User: How can a nanobody grip a surface where oily side chains sit beside charged ones and exposed backbone? Covering the oily parts risks stripping water from polar groups that then need new partners. The target is Structural protein P5 from Parabacteroides.

Target sequence: MAKQPRGIRNNNPGNIRNSERNDWNGEVSKADKKDQAFEEFKTMADGVRAMMLLLQKYQRSYNLHTVKELVERWAPRNENNTAAYVRTVCKEMQMPECCGLDLTDKGTMCALVDAMCYVENGVHIDMADIEAGWEKM

Starting nanobody: QLQLVESGGGLVQPGGSLRLSCEASGSTFSIANMAWYRQAPGKQRELVAWITSTEYTYYADSVKGRFTISRDNAKNTVYLQMNSLRPEDTAIYYCAALSPTPRRWELHWGKGTPVTVSS

Structure prediction before any mutation:
């Protein structure tokens, strides 16, 4: 328990911050939440779905399409050494950082989330959970 | 298990054209993202062109306007039309597919087809 990464422990593999403005499907009730800074989800698939929905919102609402653009929004440069994050995601996906992504494509989204969750947690999330998150949208 | 068989490579003069084909066998072609990568001697493998199952396309800057990726789902085939070829396009070209396995979505690779552009 104490040795699991925070995102794994919280079923929040993208480390989405806790916000009063967001009401995520599948999040743990306020009475049961133990982490004040980051969201907690009932299942890993719920946490993955939230991540996928947020990434799609970035693309639809903010016109962000490339790995670089999406990651810069997800993990602002000053907070998480964003350039290293981008490099690692691109290496994991075997894609250049300026390659435009279509996040309505299951394979693209699953690969992106897999790579981002690896950066966030230091381990890969089970692909079955990633695909379950996709199916729950 | 998606299997990939490339064809169409060869020797061509600068300014010439080649059309590469990659025939996929297996039930997952219709949901697979398809790509061409290339690797020149002494260099890292690089993405050349990508086409999703929904036909969204990407091209490396070095080939934009000269190369066209396309797919024919009825024939389980992806193509790379290479026009205005240059000596720096010389490489082994690999067909690749991003498709599901029991454990993950991962890239599957063909054996590669060599392309040589020289006089």
């Amino acid at each position: 328990m104490a040795k699991q990464p925070r995102g794994i422990r919280n079923n929040n593999p993208g480390n989405i911050r806790n916000s009063e403005r967001n009401d995520w499907n599948g999040e743990v009730s306020k009475a049961d939440k133990k982490d004040q800074a980051f969201e907690e989800f009932k299942t890993m698939a719920d946490g993955v779905r939230a991540m996928m929905l947020l990434l799609q919102k970035y693309q639809r609402s903010y016109n962000l399409h490339t790995v670089k653009e999406l990651v810069e929004r997800w993990a602002p440069r000053n907070e998480n050494n964003t350039a290293a994050y981008v490099r690692t995601v691109c290496k994991e996906m075997q894609m250049p950082e300026c390659c435009g992504l279509d996040l309505t494509d299951k394979g693209t989204m699953c690969a992106l989330v897999d790579a981002m969750c690896y950066v966030e947690n230091g381990v890969h999330i089970d692909m079955a959970d990633i695909e379950a998150g996709w199916e729950k949208m | 298990q998606l299997q990939l068989v490339e064809s169409g490579g060869g020797l061509v003069q600068p300014g010439g054209s080649l059309r590469l084909s990659c025939e996929a066998s297996g039930s997952t072609f219709s949901i697979a993202n398809m790509a061409w990568y290339r690797q020149a001697p002494g260099k890292q493998r690089e993405l050349v062109a990508w086409i999703t199952s929904t036909e969204y396309t990407y091209y490396a800057d070095s080939v934009k306007g000269r190369f066209t990726i396309s797919r024919d789902n009825a024939k389980n085939t992806v193509y790379l039309q290479m026009n205005s070829l240059r000596p720096e396009d010389t490489a082994i070209y690999y067909c690749a597919a991003l498709s599901p396995t029991p454990r993950r979505w991962e890239l599957h690779w063909g054996k590669g087809t060599p392309v040589t552009v020289s006089s």

Advisor: It has to match both shape and chemistry. Every structure and outcome here comes from computational prediction, with nothing measured in a lab. Numbering is sequential along each chain, not by an antibody scheme, and substitutions are always in the binder.

User: What do Y56H in CDR2 and R103Y and W105Y in CDR3 do together?

Advisor: The starting design has no reliable placement on the target, so the old residues' contacts are unknown. Predicted binding is essentially unchanged. This candidate cannot be placed either, and the start remains the current lead.

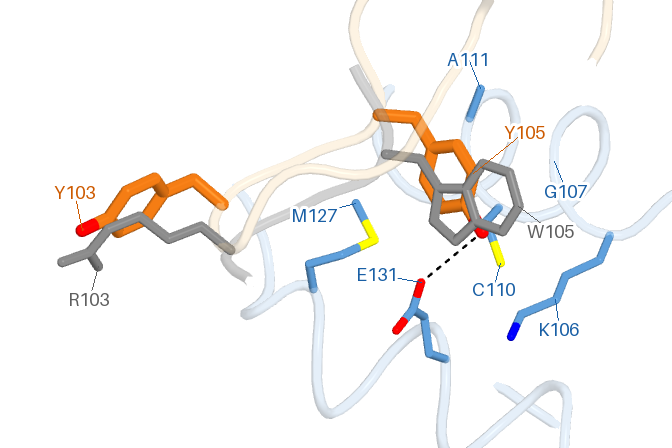
W105Y and R103Y, with old side chains gray and new ones orange, near target residues in blue, including Lys106, Met127 and Glu131. Dashes in these pictures mark polar contacts in a single prediction; the description keeps to bonds found in a majority of the models.

User: What about A32S in CDR1?

Advisor: Ala32 likewise has no assignable contacts. This candidate is predicted to bind far more tightly and becomes the current lead. A defined pose emerges, yet Ser32 makes no consistent contact with the target. Its hydroxyl may influence the loop's shape, but the contacts don't explain the gain.

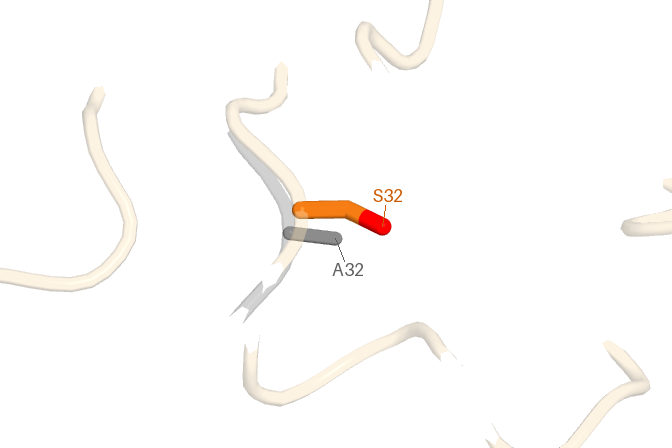
A32S, with no target residue near enough to draw.

User: And W50F in CDR2 with R104Y in CDR3?

Advisor: Trp50 rests against target Met95, and Arg104 against target His124. Predicted binding is greatly reduced, and the pose becomes uncertain. Either the smaller ring at 50 or the loss of the long, charged arginine could be responsible.

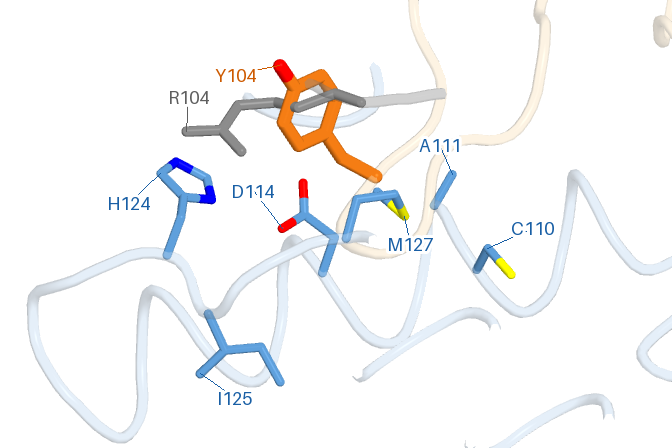
R104Y overlaid on the earlier pose, near target Asp114, His124 and Met127.

User: Suppose R104Y comes with T54E in CDR2 and L107I in CDR3.

Advisor: Besides Arg104's contact with target His124, Thr54 grazes target Asp102 and Asp105, and Leu107 lies against target Gln94. The combination is computed to be strongly unfavorable, leaving no dependable pose. Glutamate may repel the aspartates, though R104Y, shared with the previous candidate, is also suspect.

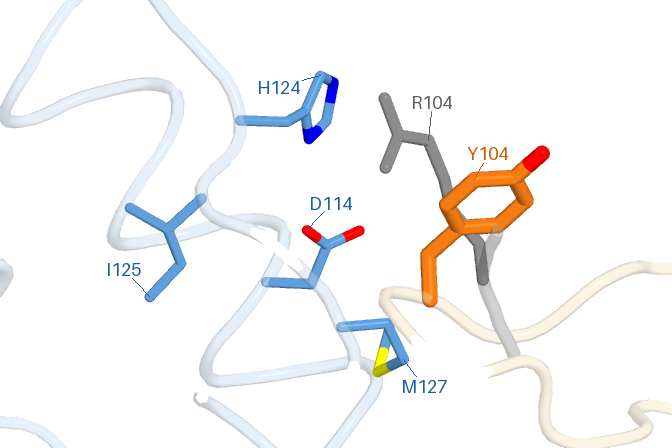
R104Y overlaid on the earlier pose, beside target Asp114, His124, Ile125 and Met127.

User: What happens with N33A in CDR1?

Advisor: Asn33 hydrogen-bonds to target Asp105 and Thr108. Predicted binding is improved, making this the current lead. Ala33 only brushes Asp105, but binder Ser32 now hydrogen-bonds to that aspartate and binder Tyr58 meets target Cys98. Binder Leu98 and Trp105 lose contact with target Ala111 and Met127, respectively. A smaller residue may let its neighbors settle more comfortably.

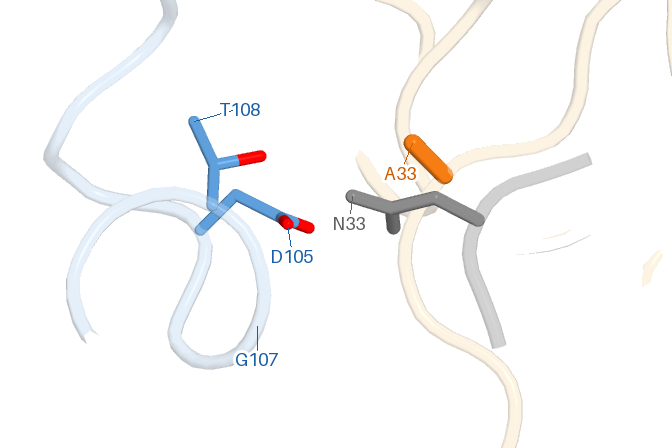
N33A beside target Asp105, Gly107 and Thr108.

User: And A33V at the same spot?

Advisor: Ala33 has just that light contact with target Asp105. Predicted binding is about the same, so alanine stays. Valine skims target Asp105 and Thr108, while binder Ser53 and Thr54 lose their hydrogen bonds and Tyr56 leaves target Gly100. The contacts don't show why those losses cost so little.

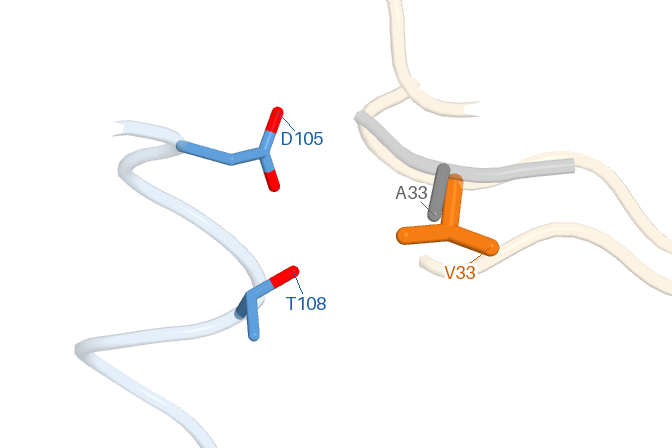
A33V beside target Asp105 and Thr108.

User: How does T101I in CDR3 fare?

Advisor: Thr101 only grazes target Met127. The candidate is predicted to bind more weakly. Isoleucine grazes the same residue, but binder Ser32 trades its bond to target Asp105 for contact with Gly107. Binder Trp105 leaves target Lys106 and Gly107 and, like binder Leu98, meets target Ala111. The cost may therefore come from indirect rearrangement.

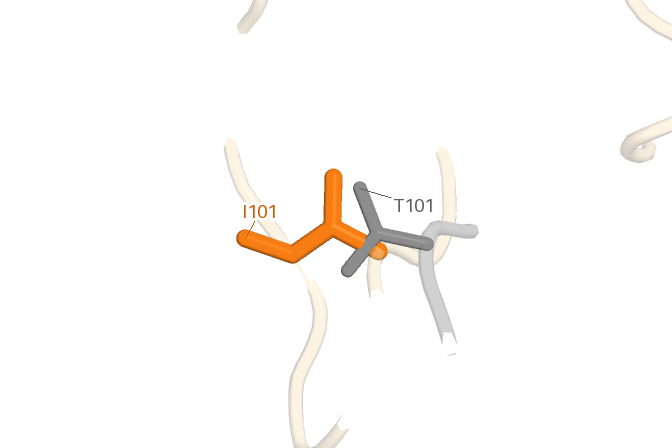
T101I, with no target residue within drawing range.

User: What about S53N in CDR2 with W105Y?

Advisor: Ser53 hydrogen-bonds to target Asp105. Trp105 lies across target Lys106, Gly107 and Cys110 on a helix and hydrogen-bonds to target Glu131. Predicted binding is sharply reduced. Asn53 scarcely reaches Asp105, while Tyr105 keeps the Glu131 bond but shifts from Lys106 toward target Ala111 and Met127. Either change could outweigh a new bond from binder Arg104 to target Glu92's backbone.

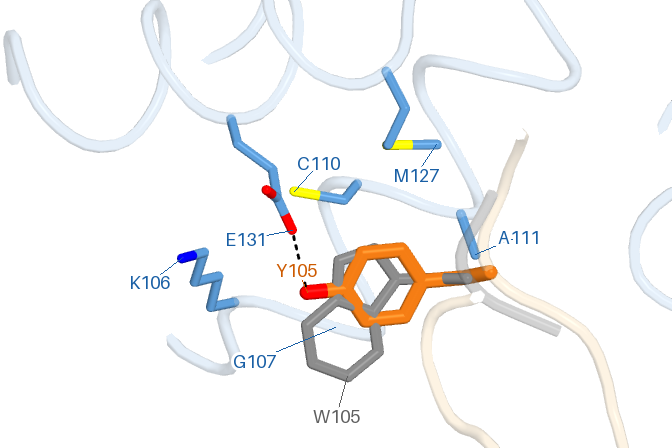
W105Y among target Lys106, Gly107, Cys110, Ala111, Met127 and Glu131.

User: What do A33K, R104N and W105R do together?

Advisor: Ala33 brushes target Asp105, and Trp105 spans the target helix and Glu131. In the current lead, Arg104 forms a salt bridge with target Glu92 and both leans on and hydrogen-bonds to target His124. This set is computed to be highly unfavorable. No trustworthy pose remains, so crowding at 33, a lost salt bridge and a lost aromatic face are all possible causes.

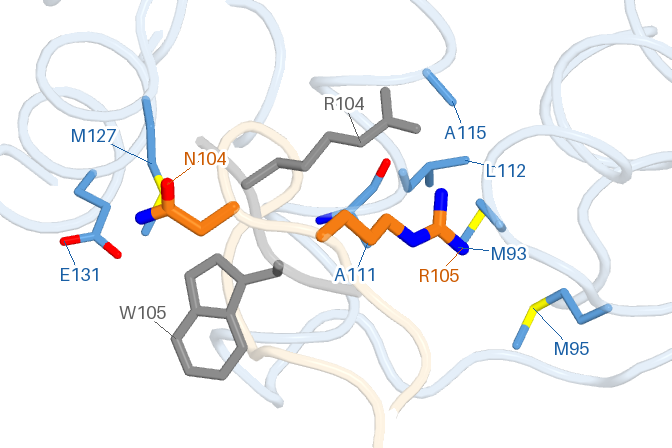
W105R and R104N overlaid on the earlier pose, near target Met93, Met95, Met127 and Glu131.

User: And W105V alone?

Advisor: Trp105 covers target Lys106, Gly107 and Cys110 while bonding to Glu131. The candidate is predicted to bind far more weakly. It docks differently, with Val105 against target Met93 and Met95 and a backbone-to-backbone hydrogen bond to Met93. Tryptophan's broad ring and NH donor, both missing in valine, probably help fix the binder's orientation.

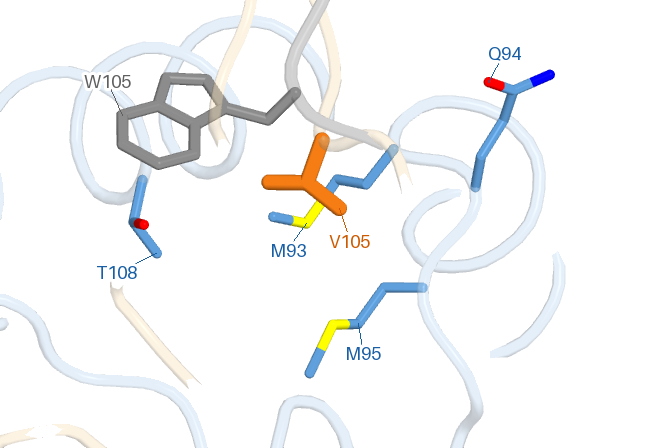
W105V with the old binder overlaid on the new pose, near target Met93, Gln94, Met95 and Thr108.

User: What of P102A with R104Y, both in CDR3?

Advisor: Pro102 lightly touches target Met127, while Arg104 engages target Glu92 and His124. Predicted binding is greatly reduced. Ala102 keeps the light touch, but Tyr104 finds no lasting partner. The pose shifts, rearranging CDR2's contacts and breaking binder Tyr37's bond to target Gln94's backbone. Losing arginine is a plausible cause, though removing proline may also loosen the loop.

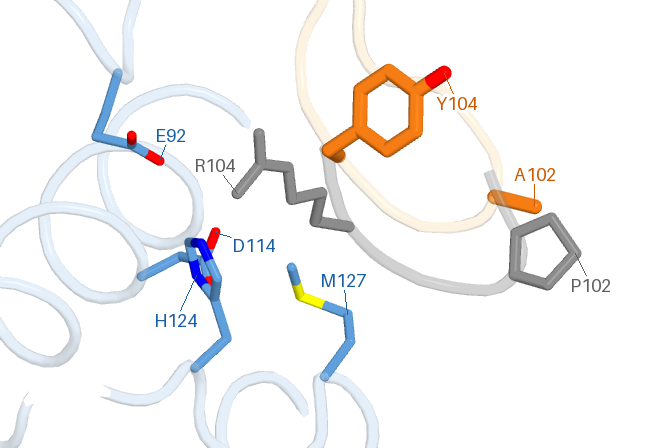
R104Y and P102A near target Glu92, Asp114, His124 and Met127.

User: How about R103S?

Advisor: Arg103 only skims target Met127. Predicted binding is effectively unchanged, and the current lead stands. Serine skims the same residue, suggesting that this arginine's length and charge contribute little.

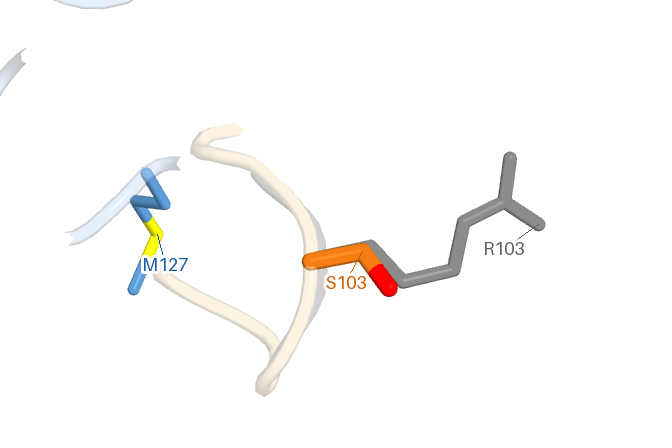
R103S near target Met127.

User: And Y56F?

Advisor: Tyr56 lies along target loop residues Gly100, Leu101 and Asp102. The substitution is computed to be about neutral and isn't kept. Phenylalanine covers the same stretch, so the ring appears sufficient without its hydroxyl.

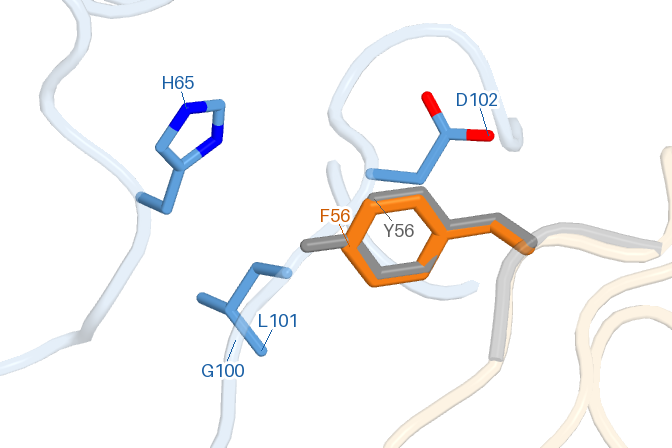
Y56F beside target His65, Gly100, Leu101 and Asp102.

User: What does Y58I in CDR2 do?

Advisor: Tyr58 sits against target Cys98 and Cys99. Predicted binding is reduced. Isoleucine keeps only Cys99, although binder Trp105 gains contact with target Met127. A short, branched side chain probably covers this loop less well than a flat ring.

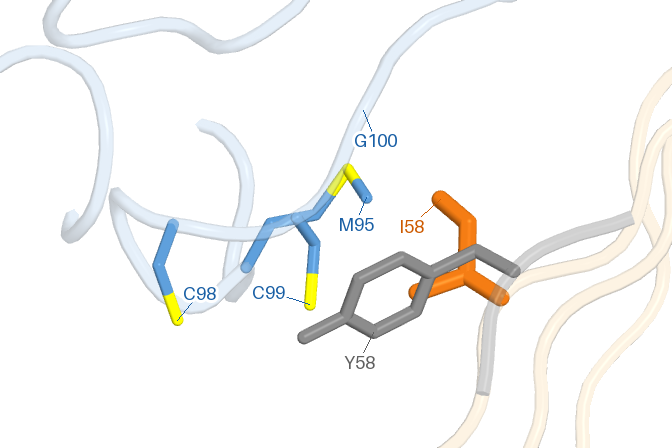
Y58I near target Met95, Cys98, Cys99 and Gly100.

User: And W50M with Y58F?

Advisor: Trp50 touches target Met95, and Tyr58 those same cysteines. The pair is computed to be favorable and gives the new current lead. Met50 reaches target Cys99 as well as Met95, Phe58 keeps both cysteines, and binder Thr52 gains a hydrogen bond to target Asp102. Flexible methionine may fit this sulfur-rich patch better, but neither substitution is tested alone.

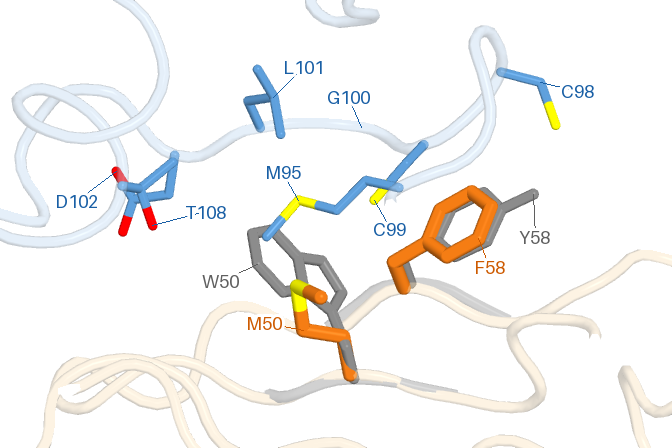
Y58F and W50M near target Met95, Cys98, Cys99 and Asp102.

User: What about M50Y, T52S and T57K, all in CDR2?

Advisor: Met50 contacts target Met95 and Cys99. Thr52 sits against target Asp102 and Asp105, bonding to the former, while Thr57 has no consistent partner. This candidate is predicted to bind more tightly and becomes the current lead.

Tyr50 keeps methionine's contacts, adds target Leu101, and hydrogen-bonds to target Thr108 and Asp102's backbone. Ser52 preserves threonine's contacts, and Lys57 stays unengaged. Binder Ala33 gains a backbone bond to target Asp105, while binder Pro100 leaves target Met127. Tyrosine's oily ring and polar tip seem well suited here, though the gain belongs to the whole set.

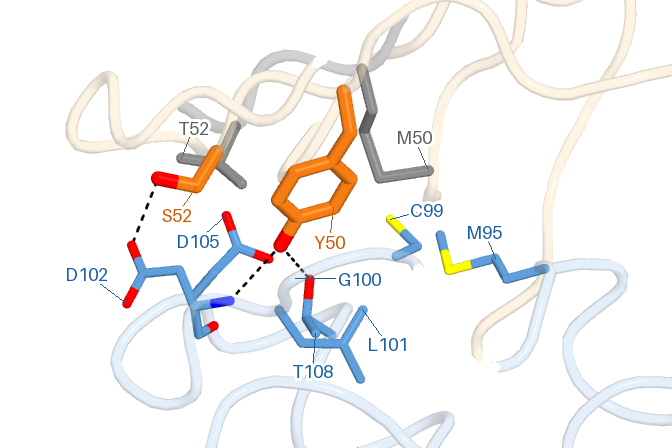
M50Y and T52S among target Met95, Cys99, Leu101, Asp102, Asp105 and Thr108.

User: How does T54R fare?

Advisor: Thr54 now hydrogen-bonds to target Asp102. Predicted binding is reduced. Arginine merely brushes target Asp102 and Thr104, and binder Trp109 loses contact with target Gln94. Despite the attractive charge, it may be too long to replace a close hydroxyl contact.

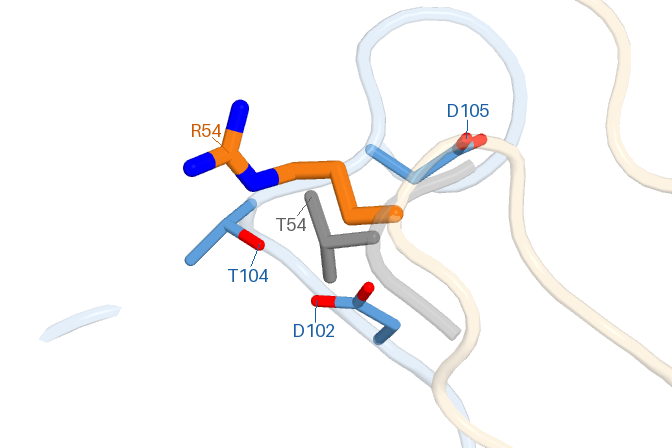
T54R beside target Asp102, Thr104 and Asp105.

User: Which design comes out best overall?

Advisor: The one carrying A32S, N33A, W50Y, T52S, T57K and Y58F relative to the start. It is predicted to bind far more tightly than the starting nanobody, with a confidently modelled interface.

Final sequence: QLQLVESGGGLVQPGGSLRLSCEASGSTFSISAMAWYRQAPGKQRELVAYISSTEYKFYADSVKGRFTISRDNAKNTVYLQMNSLRPEDTAIYYCAALSPTPRRWELHWGKGTPVTVSS

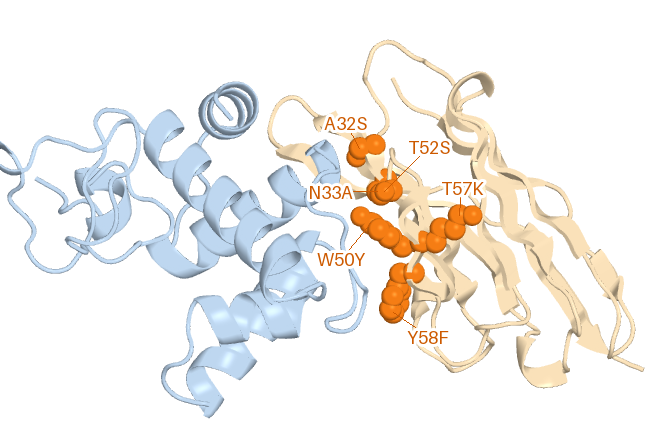
The final complex, with the target pale blue, the binder pale orange and side chains that differ from the start as orange spheres.

User: So what does this target want from a binder?

Advisor: Around target Asp102 and Asp105, the predictions favor short hydrogen-bond donors: binder Ser32, Ser52, Ser53 and Thr54, with alanine or valine at 33. Along the target loop from Met95 to Asp102, they favor aromatic rings: tyrosine at binder position 50, where the hydroxyl finds partners, and tyrosine or phenylalanine at 56 and 58.

In CDR3, they favor Trp105 against the target helix and Glu131, and Arg104 by target Glu92 and His124, although that arginine is only ever replaced alongside other residues. Binder Tyr37, Leu107 and Trp109 surround target Gln94, and binder Leu47 and Leu98 add nonpolar contact.

The predictions argue against valine at 105, isoleucine at 58 or 101, and arginine at 54. Even beside the target's acidic residues, they favor a side chain that fits over one that simply brings the opposite charge.